# Antibody Fv changes against a carboxypeptidase regulatory-like domain

The target is a carboxypeptidase regulatory-like domain-containing protein from a Flavobacteriales bacterium.

Target (residues unprefixed): MIRSLPFLFLLVPLSALRAQDTLRVQVYGAVVHAVTDLPVLEALVEWYDADGHRQAVNQTNNEGRYAFFVRTTGELELRVSENGFEPYNERLSVTPGESAREFTIRLVPK

Starting Fv (heavy chain H:, light chain L:, each numbered sequentially): VH: EVQLQESGAELMKPGASVKISCKATGYSITSYPIEWIKQRPGHSLEWIGEIDPYSGSSYYNEKVKGKVTFTADASSNTAYMQLSSLTSEDSAVYYCARIDKNGVYWGQGTTLTVSS VL: DIELTQSPATLSVTPGDSVSLSCRASQSLFGSFHWYQQKSHESPRLLIKYADRLQSGIPSRFSGSGSGTDFTLSINSVETEDFGVYFCQQLELLPFTFGGGTKLDIK

Co-folded model of the target and the binder:
Amino acid sequence: MIRSLPFLFLLVPLSALRAQDTLRVQVYGAVVHAVTDLPVLEALVEWYDADGHRQAVNQTNNEGRYAFFVRTTGELELRVSENGFEPYNERLSVTPGESAREFTIRLVPK
Amino acid sequence: EVQLQESGAELMKPGASVKISCKATGYSITSYPIEWIKQRPGHSLEWIGEIDPYSGSSYYNEKVKGKVTFTADASSNTAYMQLSSLTSEDSAVYYCARIDKNGVYWGQGTTLTVSS
Amino acid sequence: DIELTQSPATLSVTPGDSVSLSCRASQSLFGSFHWYQQKSHESPRLLIKYADRLQSGIPSRFSGSGSGTDFTLSINSVETEDFGVYFCQQLELLPFTFGGGTKLDIK
């Protein structure tokens, strides 16, 4: 549910905007069971840059939601995994000037 | 059970190169990235970088750029870190580790001593 | 790079005391944040993952809390096996930095 508040989607502090490693885009959303639409809790959420470097390791919260900052524009790869589900991989493009991108992930049960 | 077994302690002279191994058992190393972490005596942990067999690429902390090279050999199920042009600043315990959805698995550490 | 500042550097306590160890990040985090314990001559051991989730096999006297820039590891009623060094790590932005550590000593 997009109206379920991601806990950090509005909270980029001004000091973070001045940091040497400037974060530009918040990528956030829910991880849900592809059939039931129930949230998938504690799923591992990782993102990789275009060169294949893992940029962050995160886990869905008690509402099945995740958030991370993408420090570069361009193509990224989202990888999501959880026991009992097929691994999920998705390529996204982050454009210059974007401040946030919501993306809901549907995990297919094994 | 997942285990990471590192190679034994090394005593090296300045200017030499050394290759530390990290052998995985209980899974294929091609299934998860391997982290490398440095700890100098009396100092905190320093993340050196990561080799990701899924993407086939490596990321190096800028502080070690040009010092380290990561490789992996699927047939022996072993990851490697090579350190070049050794100095006394390279004397440390080096860990390999695996971060996954269930936690973090650590190797036992390899002590490297660089002494003139 | 995200700096993690741990305080205090050393904390001396008597078994049975309750303690809190602080780790402050140089920028706001979403919670990809781990706490480790390291005893002499051992590899680090994961205690708390993702800021507040207890790792399987870790005693319930350990807990984690915090968000944004301020994170806390709490030990309720310290036991003698708890003495050692505690490190925080963030896994949200490369490089995946560690804090400087807090040594927990017997008083």

All structures and effects of changes are computed predictions, not measurements.

## 1. Trial at H:57, H:101, L:50 and L:53

Changing S to G at position H:57, K to P at H:101, Y to H at L:50 and R to Y at L:53 is predicted to diminish binding sharply. Originally, H:S57 hydrogen-bonds to the D51 and G52 backbone, H:K101 meets L44 and N83, L:Y50 covers V57 to Q59, and L:R53 hydrogen-bonds to Q59 and T60. No reliable pose emerges, leaving the cause unresolved.

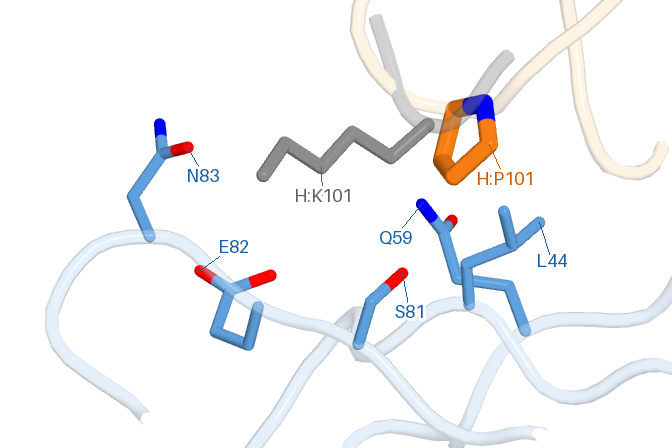
K to P at H:101 near L44 and N83, overlaid on the earlier pose, with the old side chain gray, the new orange and target residues blue. Only one of the repeated predictions is pictured each time, with dashes for its possible hydrogen bonds; the description keeps to bonds found in a majority of the models.

## 2. Trial at H:57 and H:101

S to N at position H:57 with K to L at H:101 is predicted to destabilize the complex severely. Asparagine may fit the D51 loop differently from serine, and leucine cannot keep the lysine side chain's hydrogen bond to N83. Either could explain the uncertain pose.

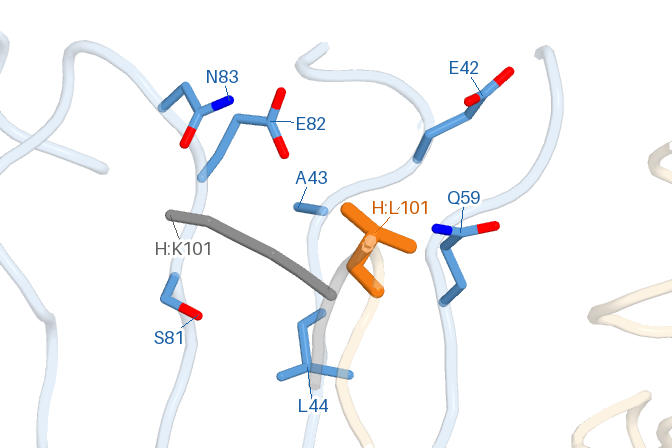
K to L at H:101 near L44, E82 and N83, overlaid on the earlier pose.

## 3. Trial at H:57 and L:94

Together, S to I at position H:57 and L to V at L:94 are predicted to boost binding. H:I57 trades serine's hydrogen bonds for packing against G52 and H53. L:V94 keeps its contacts with Q55 and R71 and adds a backbone hydrogen bond to Q55. These gains apparently outweigh H:Y54 leaving R79 and H:S55 leaving G52. The pair becomes the running best.

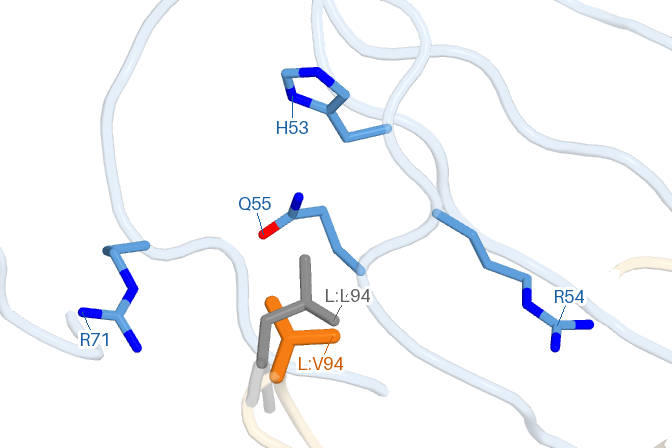
L to V at L:94 beside Q55 and R71.

## 4. Trial at H:54, H:99, L:30 and L:94

Y to S at position H:54, I to W at H:99, F to V at L:30 and V to K at L:94 are predicted to diminish binding greatly. The heavy-chain positions contribute little contact, while L:F30 covers Q26 and A67 to F69. Tryptophan might crowd the interface, or lysine repel R71, but no dependable pose distinguishes these possibilities.

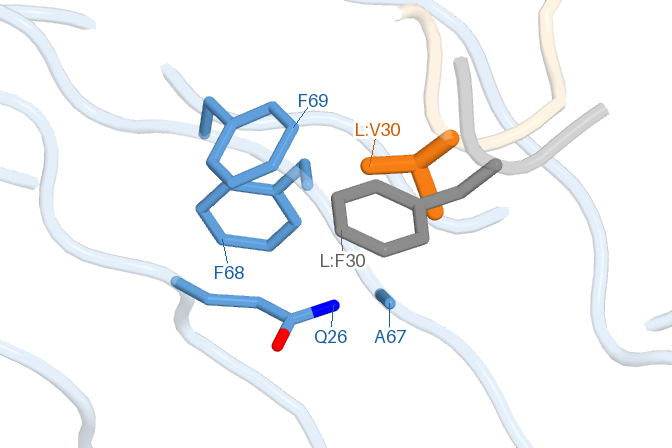
F to V at L:30 beside Q26, A67, F68 and F69.

## 5. Trial at H:35, L:28, L:30 and L:32

With E to Q at position H:35, S to I at L:28, F to V at L:30 and S to V at L:32, the complex is predicted to be strongly destabilized. Glutamine removes the charge that pairs with R54, and valine removes the L:32 hydroxyl beside V57 and N58. The pose is uncertain, and no single change can be blamed.

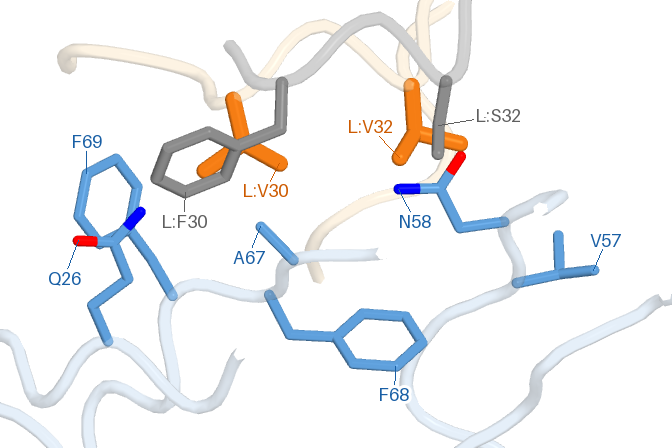
F to V at L:30 and S to V at L:32 near V57, N58 and F69.

## 6. Trial at H:50 and L:91

E to R at position H:50 and L to D at L:91 are predicted to diminish binding drastically. The first replaces a salt bridge to R54 with like charges, and the second puts a carboxylate where leucine packs on V57. Both plausibly contribute to the unsettled pose.

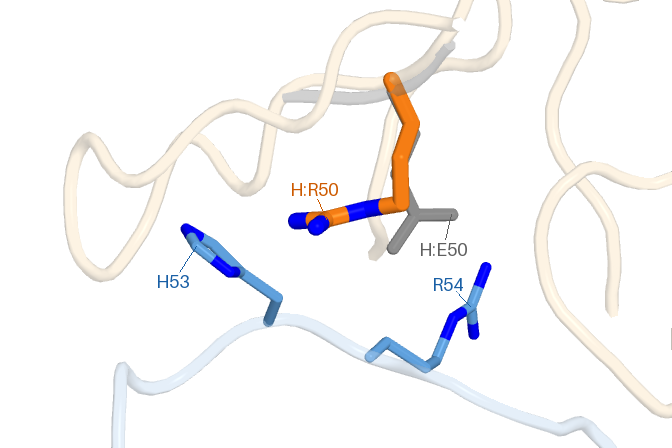
E to R at H:50 near H53 and R54, overlaid on the earlier pose.

## 7. Trial at L:92

E to D at position L:92 is predicted to leave binding essentially unchanged. Both acids only graze the target around Q55 and A56, which may explain the tolerance, although H:I57 loses H53 and H:K101 loses L44. The running best keeps glutamate.

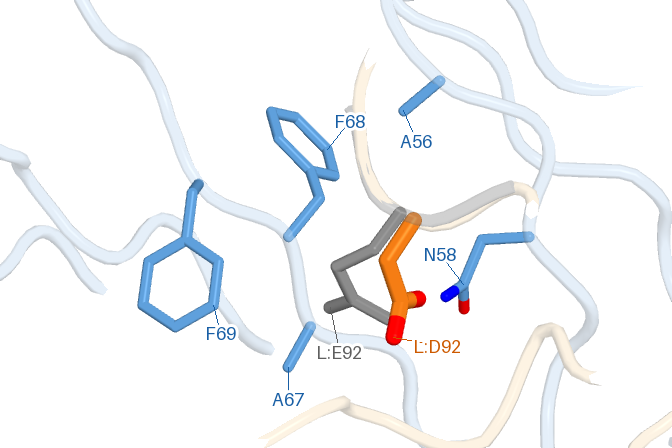
E to D at L:92 near A56, N58 and F69.

## 8. Trial at H:57

I to Y at position H:57 is predicted to destabilize the complex. Tyrosine retains packing on G52 and H53 and adds D51, so the contacts do not explain the decline. Its ring may simply be too bulky for this loop.

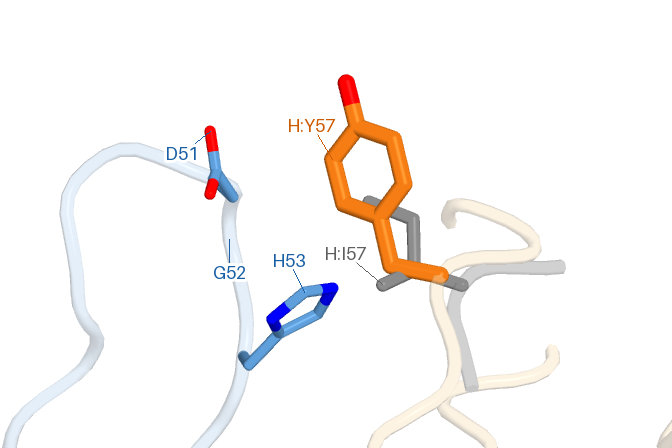
I to Y at H:57 beside D51, G52 and H53.

## 9. Trial at L:96

On its own, F to D at position L:96 is predicted to diminish binding steeply. Phenylalanine lies against the strand from Q55 to V57, whereas aspartate yields no credible pose. A small charged group probably loses that packing and is costly to bury.

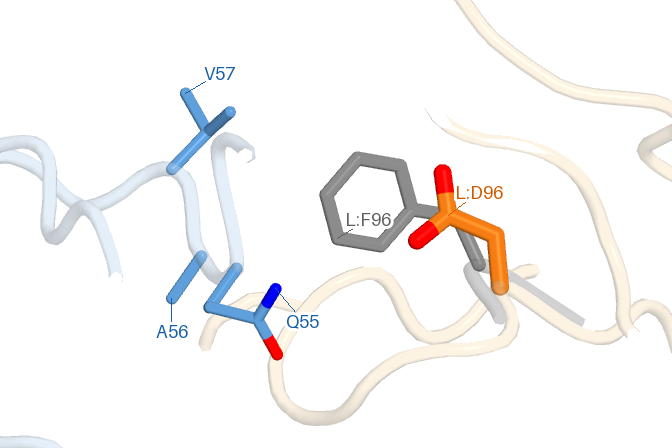
F to D at L:96 near Q55, A56 and V57, overlaid on the earlier pose.

## 10. Trial at L:32 and L:91

Combining S to T at position L:32 with L to P at L:91 is predicted to destabilize the complex greatly. Both original residues hydrogen-bond to the V57 backbone. Proline lacks an amide hydrogen and threonine adds a branch, so either might disturb this arrangement, though the pose is too uncertain to tell.

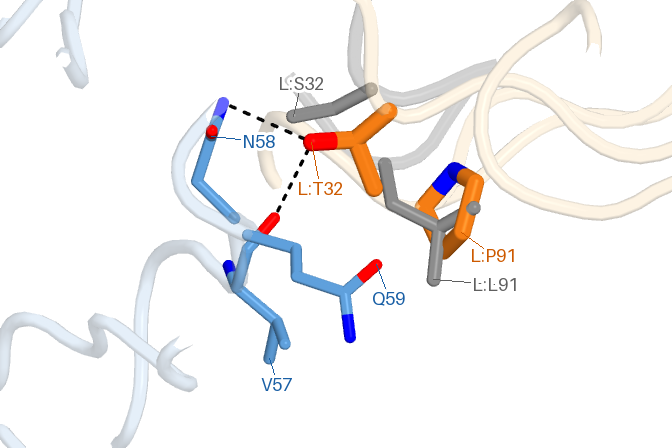
S to T at L:32 and L to P at L:91 beside V57 and N58.

## 11. Trial at H:101 and L:96

K to Y at position H:101 plus F to M at L:96 is predicted to diminish binding heavily. In the running best, H:K101 forms a salt bridge with E82, which tyrosine cannot make. Methionine gives up the flat ring against Q55 to V57. No reliable pose separates these effects.

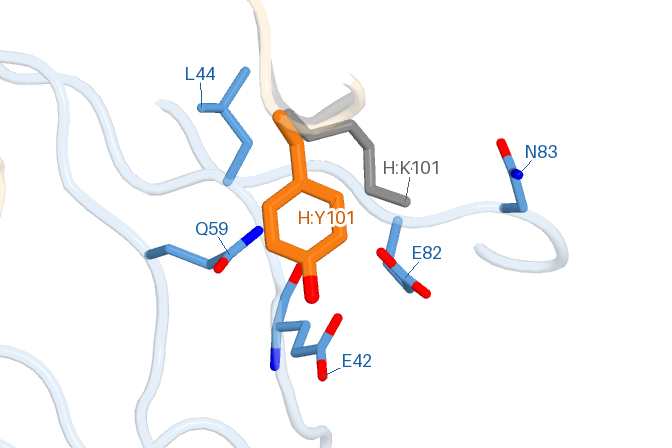
K to Y at H:101 near L44 and E82, overlaid on the earlier pose.

## 12. Trial at H:50, H:59, L:91 and L:93

E to L at position H:50, Y to S at H:59, L to D at L:91 and L to V at L:93 are predicted to destabilize the complex severely. The set removes a salt bridge to R54, shrinks the side chains packing on H53 and R71, and again places charge beside V57. Any of these could leave the pose undefined.

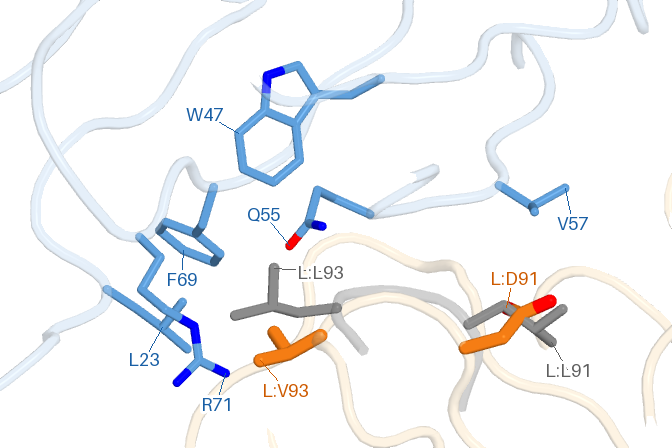
L to D at L:91 and L to V at L:93 near V57 and R71, overlaid on the earlier pose.

## 13. Trial at H:57, L:28, L:30 and L:91

Changing I to E at position H:57, S to P at L:28, F to M at L:30 and L to V at L:91 is predicted to diminish binding sharply. Glutamate may repel D51, proline may distort CDR-L1, and valine may reach V57 less well than leucine. Without a trustworthy pose, these remain conjectures.

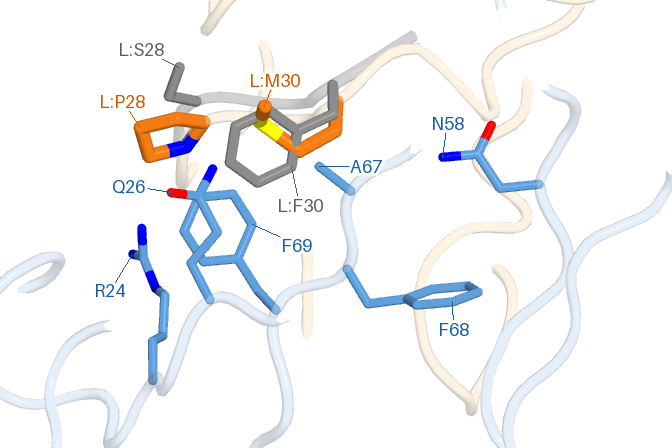
F to M at L:30 and S to P at L:28 near R24, A67 and F69.

## 14. Trial at L:30, L:50, L:92 and L:93

F to L at position L:30, Y to W at L:50, E to F at L:92 and L to M at L:93 are predicted to diminish binding. L:L30 retains only A67, while L:F92 takes over F68 and F69. L:W50 adds L44 and V57, L:M93 stays on R71, and L:Q27 gains a hydrogen bond to R24. However, L:L91 stops packing on V57, so the larger rings may displace useful contacts.

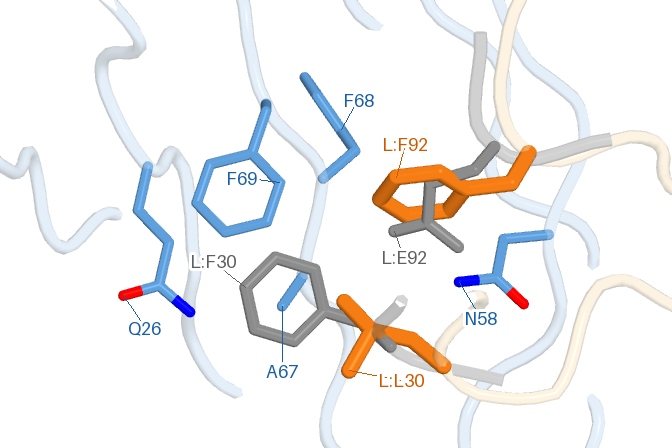
F to L at L:30 and E to F at L:92 beside A67, F68 and F69.

## 15. Trial at H:33, H:57, H:59 and L:53

P to S at position H:33, I to G at H:57, Y to W at H:59 and R to A at L:53 are predicted to destabilize the complex greatly. The heavy-chain changes alter packing along G52 to R54, while alanine removes the arginine that reaches E42, Q59 and T60. Losses in both regions could explain why no clear pose forms.

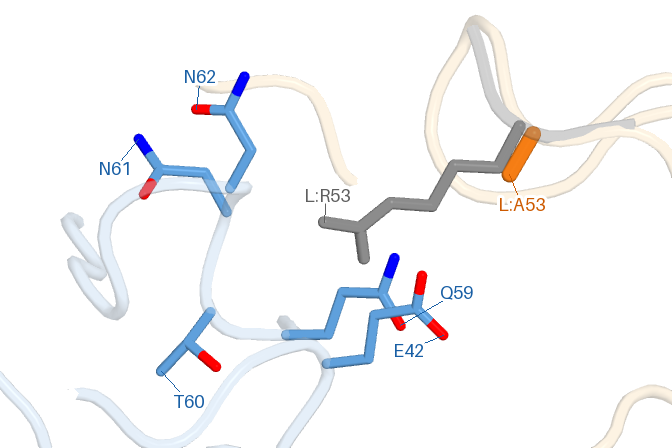
R to A at L:53 near E42, Q59 and T60.

## 16. Trial at H:33

P to H at position H:33 is predicted to stabilize the complex. Histidine keeps proline's packing on R54 and also reaches Y48, suggesting that its ring fills available space. L:Q27 gains a hydrogen bond to R24 as well. This change joins the running best.

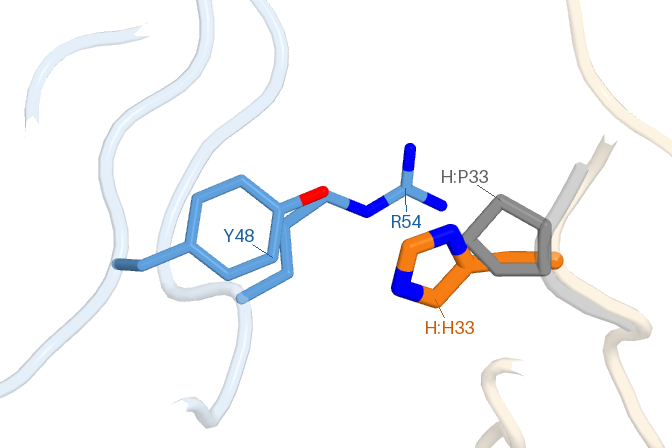
P to H at H:33 beside Y48 and R54.

## 17. Trial at H:99, L:30, L:32 and L:92

I to L at position H:99, F to V at L:30, S to A at L:32 and E to D at L:92 are predicted to boost binding, and all are kept. H:L99 just brushes R54. L:V30 loses Q26 but still covers A67 to F69 and adds a backbone hydrogen bond to N58. L:A32 gives up serine's bond to N58 but packs on V57 and pairs with its backbone. L:D92 forms a salt bridge with R71, which L:Q27 now also hydrogen-bonds.

The smaller side chains may let the light chain settle closer. Context seems to matter, since L:D92 alone is neutral and L:V30 also appears in two strongly destabilized variants.

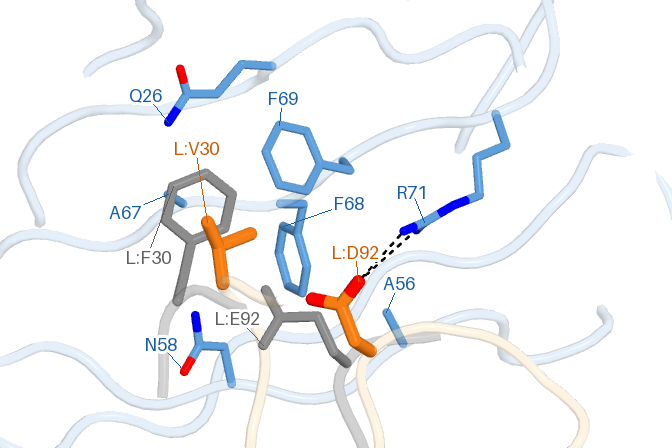
F to V at L:30 and E to D at L:92 near N58, F69 and R71.

## What the predictions favor

The design from trial 17 is the overall best, with a confidently modelled interface and predicted binding far above that of the start.

Final Fv: VH: EVQLQESGAELMKPGASVKISCKATGYSITSYHIEWIKQRPGHSLEWIGEIDPYSGISYYNEKVKGKVTFTADASSNTAYMQLSSLTSEDSAVYYCARLDKNGVYWGQGTTLTVSS VL: DIELTQSPATLSVTPGDSVSLSCRASQSLVGAFHWYQQKSHESPRLLIKYADRLQSGIPSRFSGSGSGTDFTLSINSVETEDFGVYFCQQLDLVPFTFGGGTKLDIK

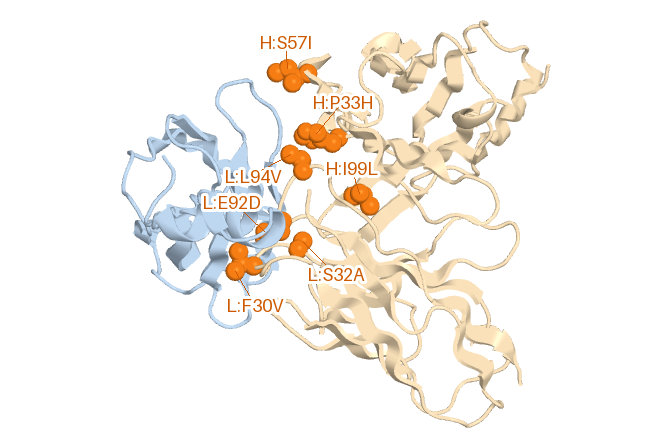
The whole final complex, with the target pale blue, the binder pale orange and side chains that differ from the start as orange spheres.

Along the target's Q55 to N58 strand, the predictions favor backbone hydrogen bonds from L:V30, L:A32, L:L91 and L:V94, with nonpolar packing supported by L:F96. Around it, they favor complementary charges: H:E35 and H:E50 at R54, H:K101 at E82 and L:D92 at R71. H:H33 suits Y48 and R54, H:I57 and H:Y59 cover G52 and H53, and L:Y50 and L:R53 hold the region around Q59.

The clearest choices to avoid are aspartate at L:96 and tyrosine at H:57, each unfavorable alone. Removing the charges facing R54 or E82, or replacing L:L91 or L:R53, also looks risky, although that evidence comes only from combined changes.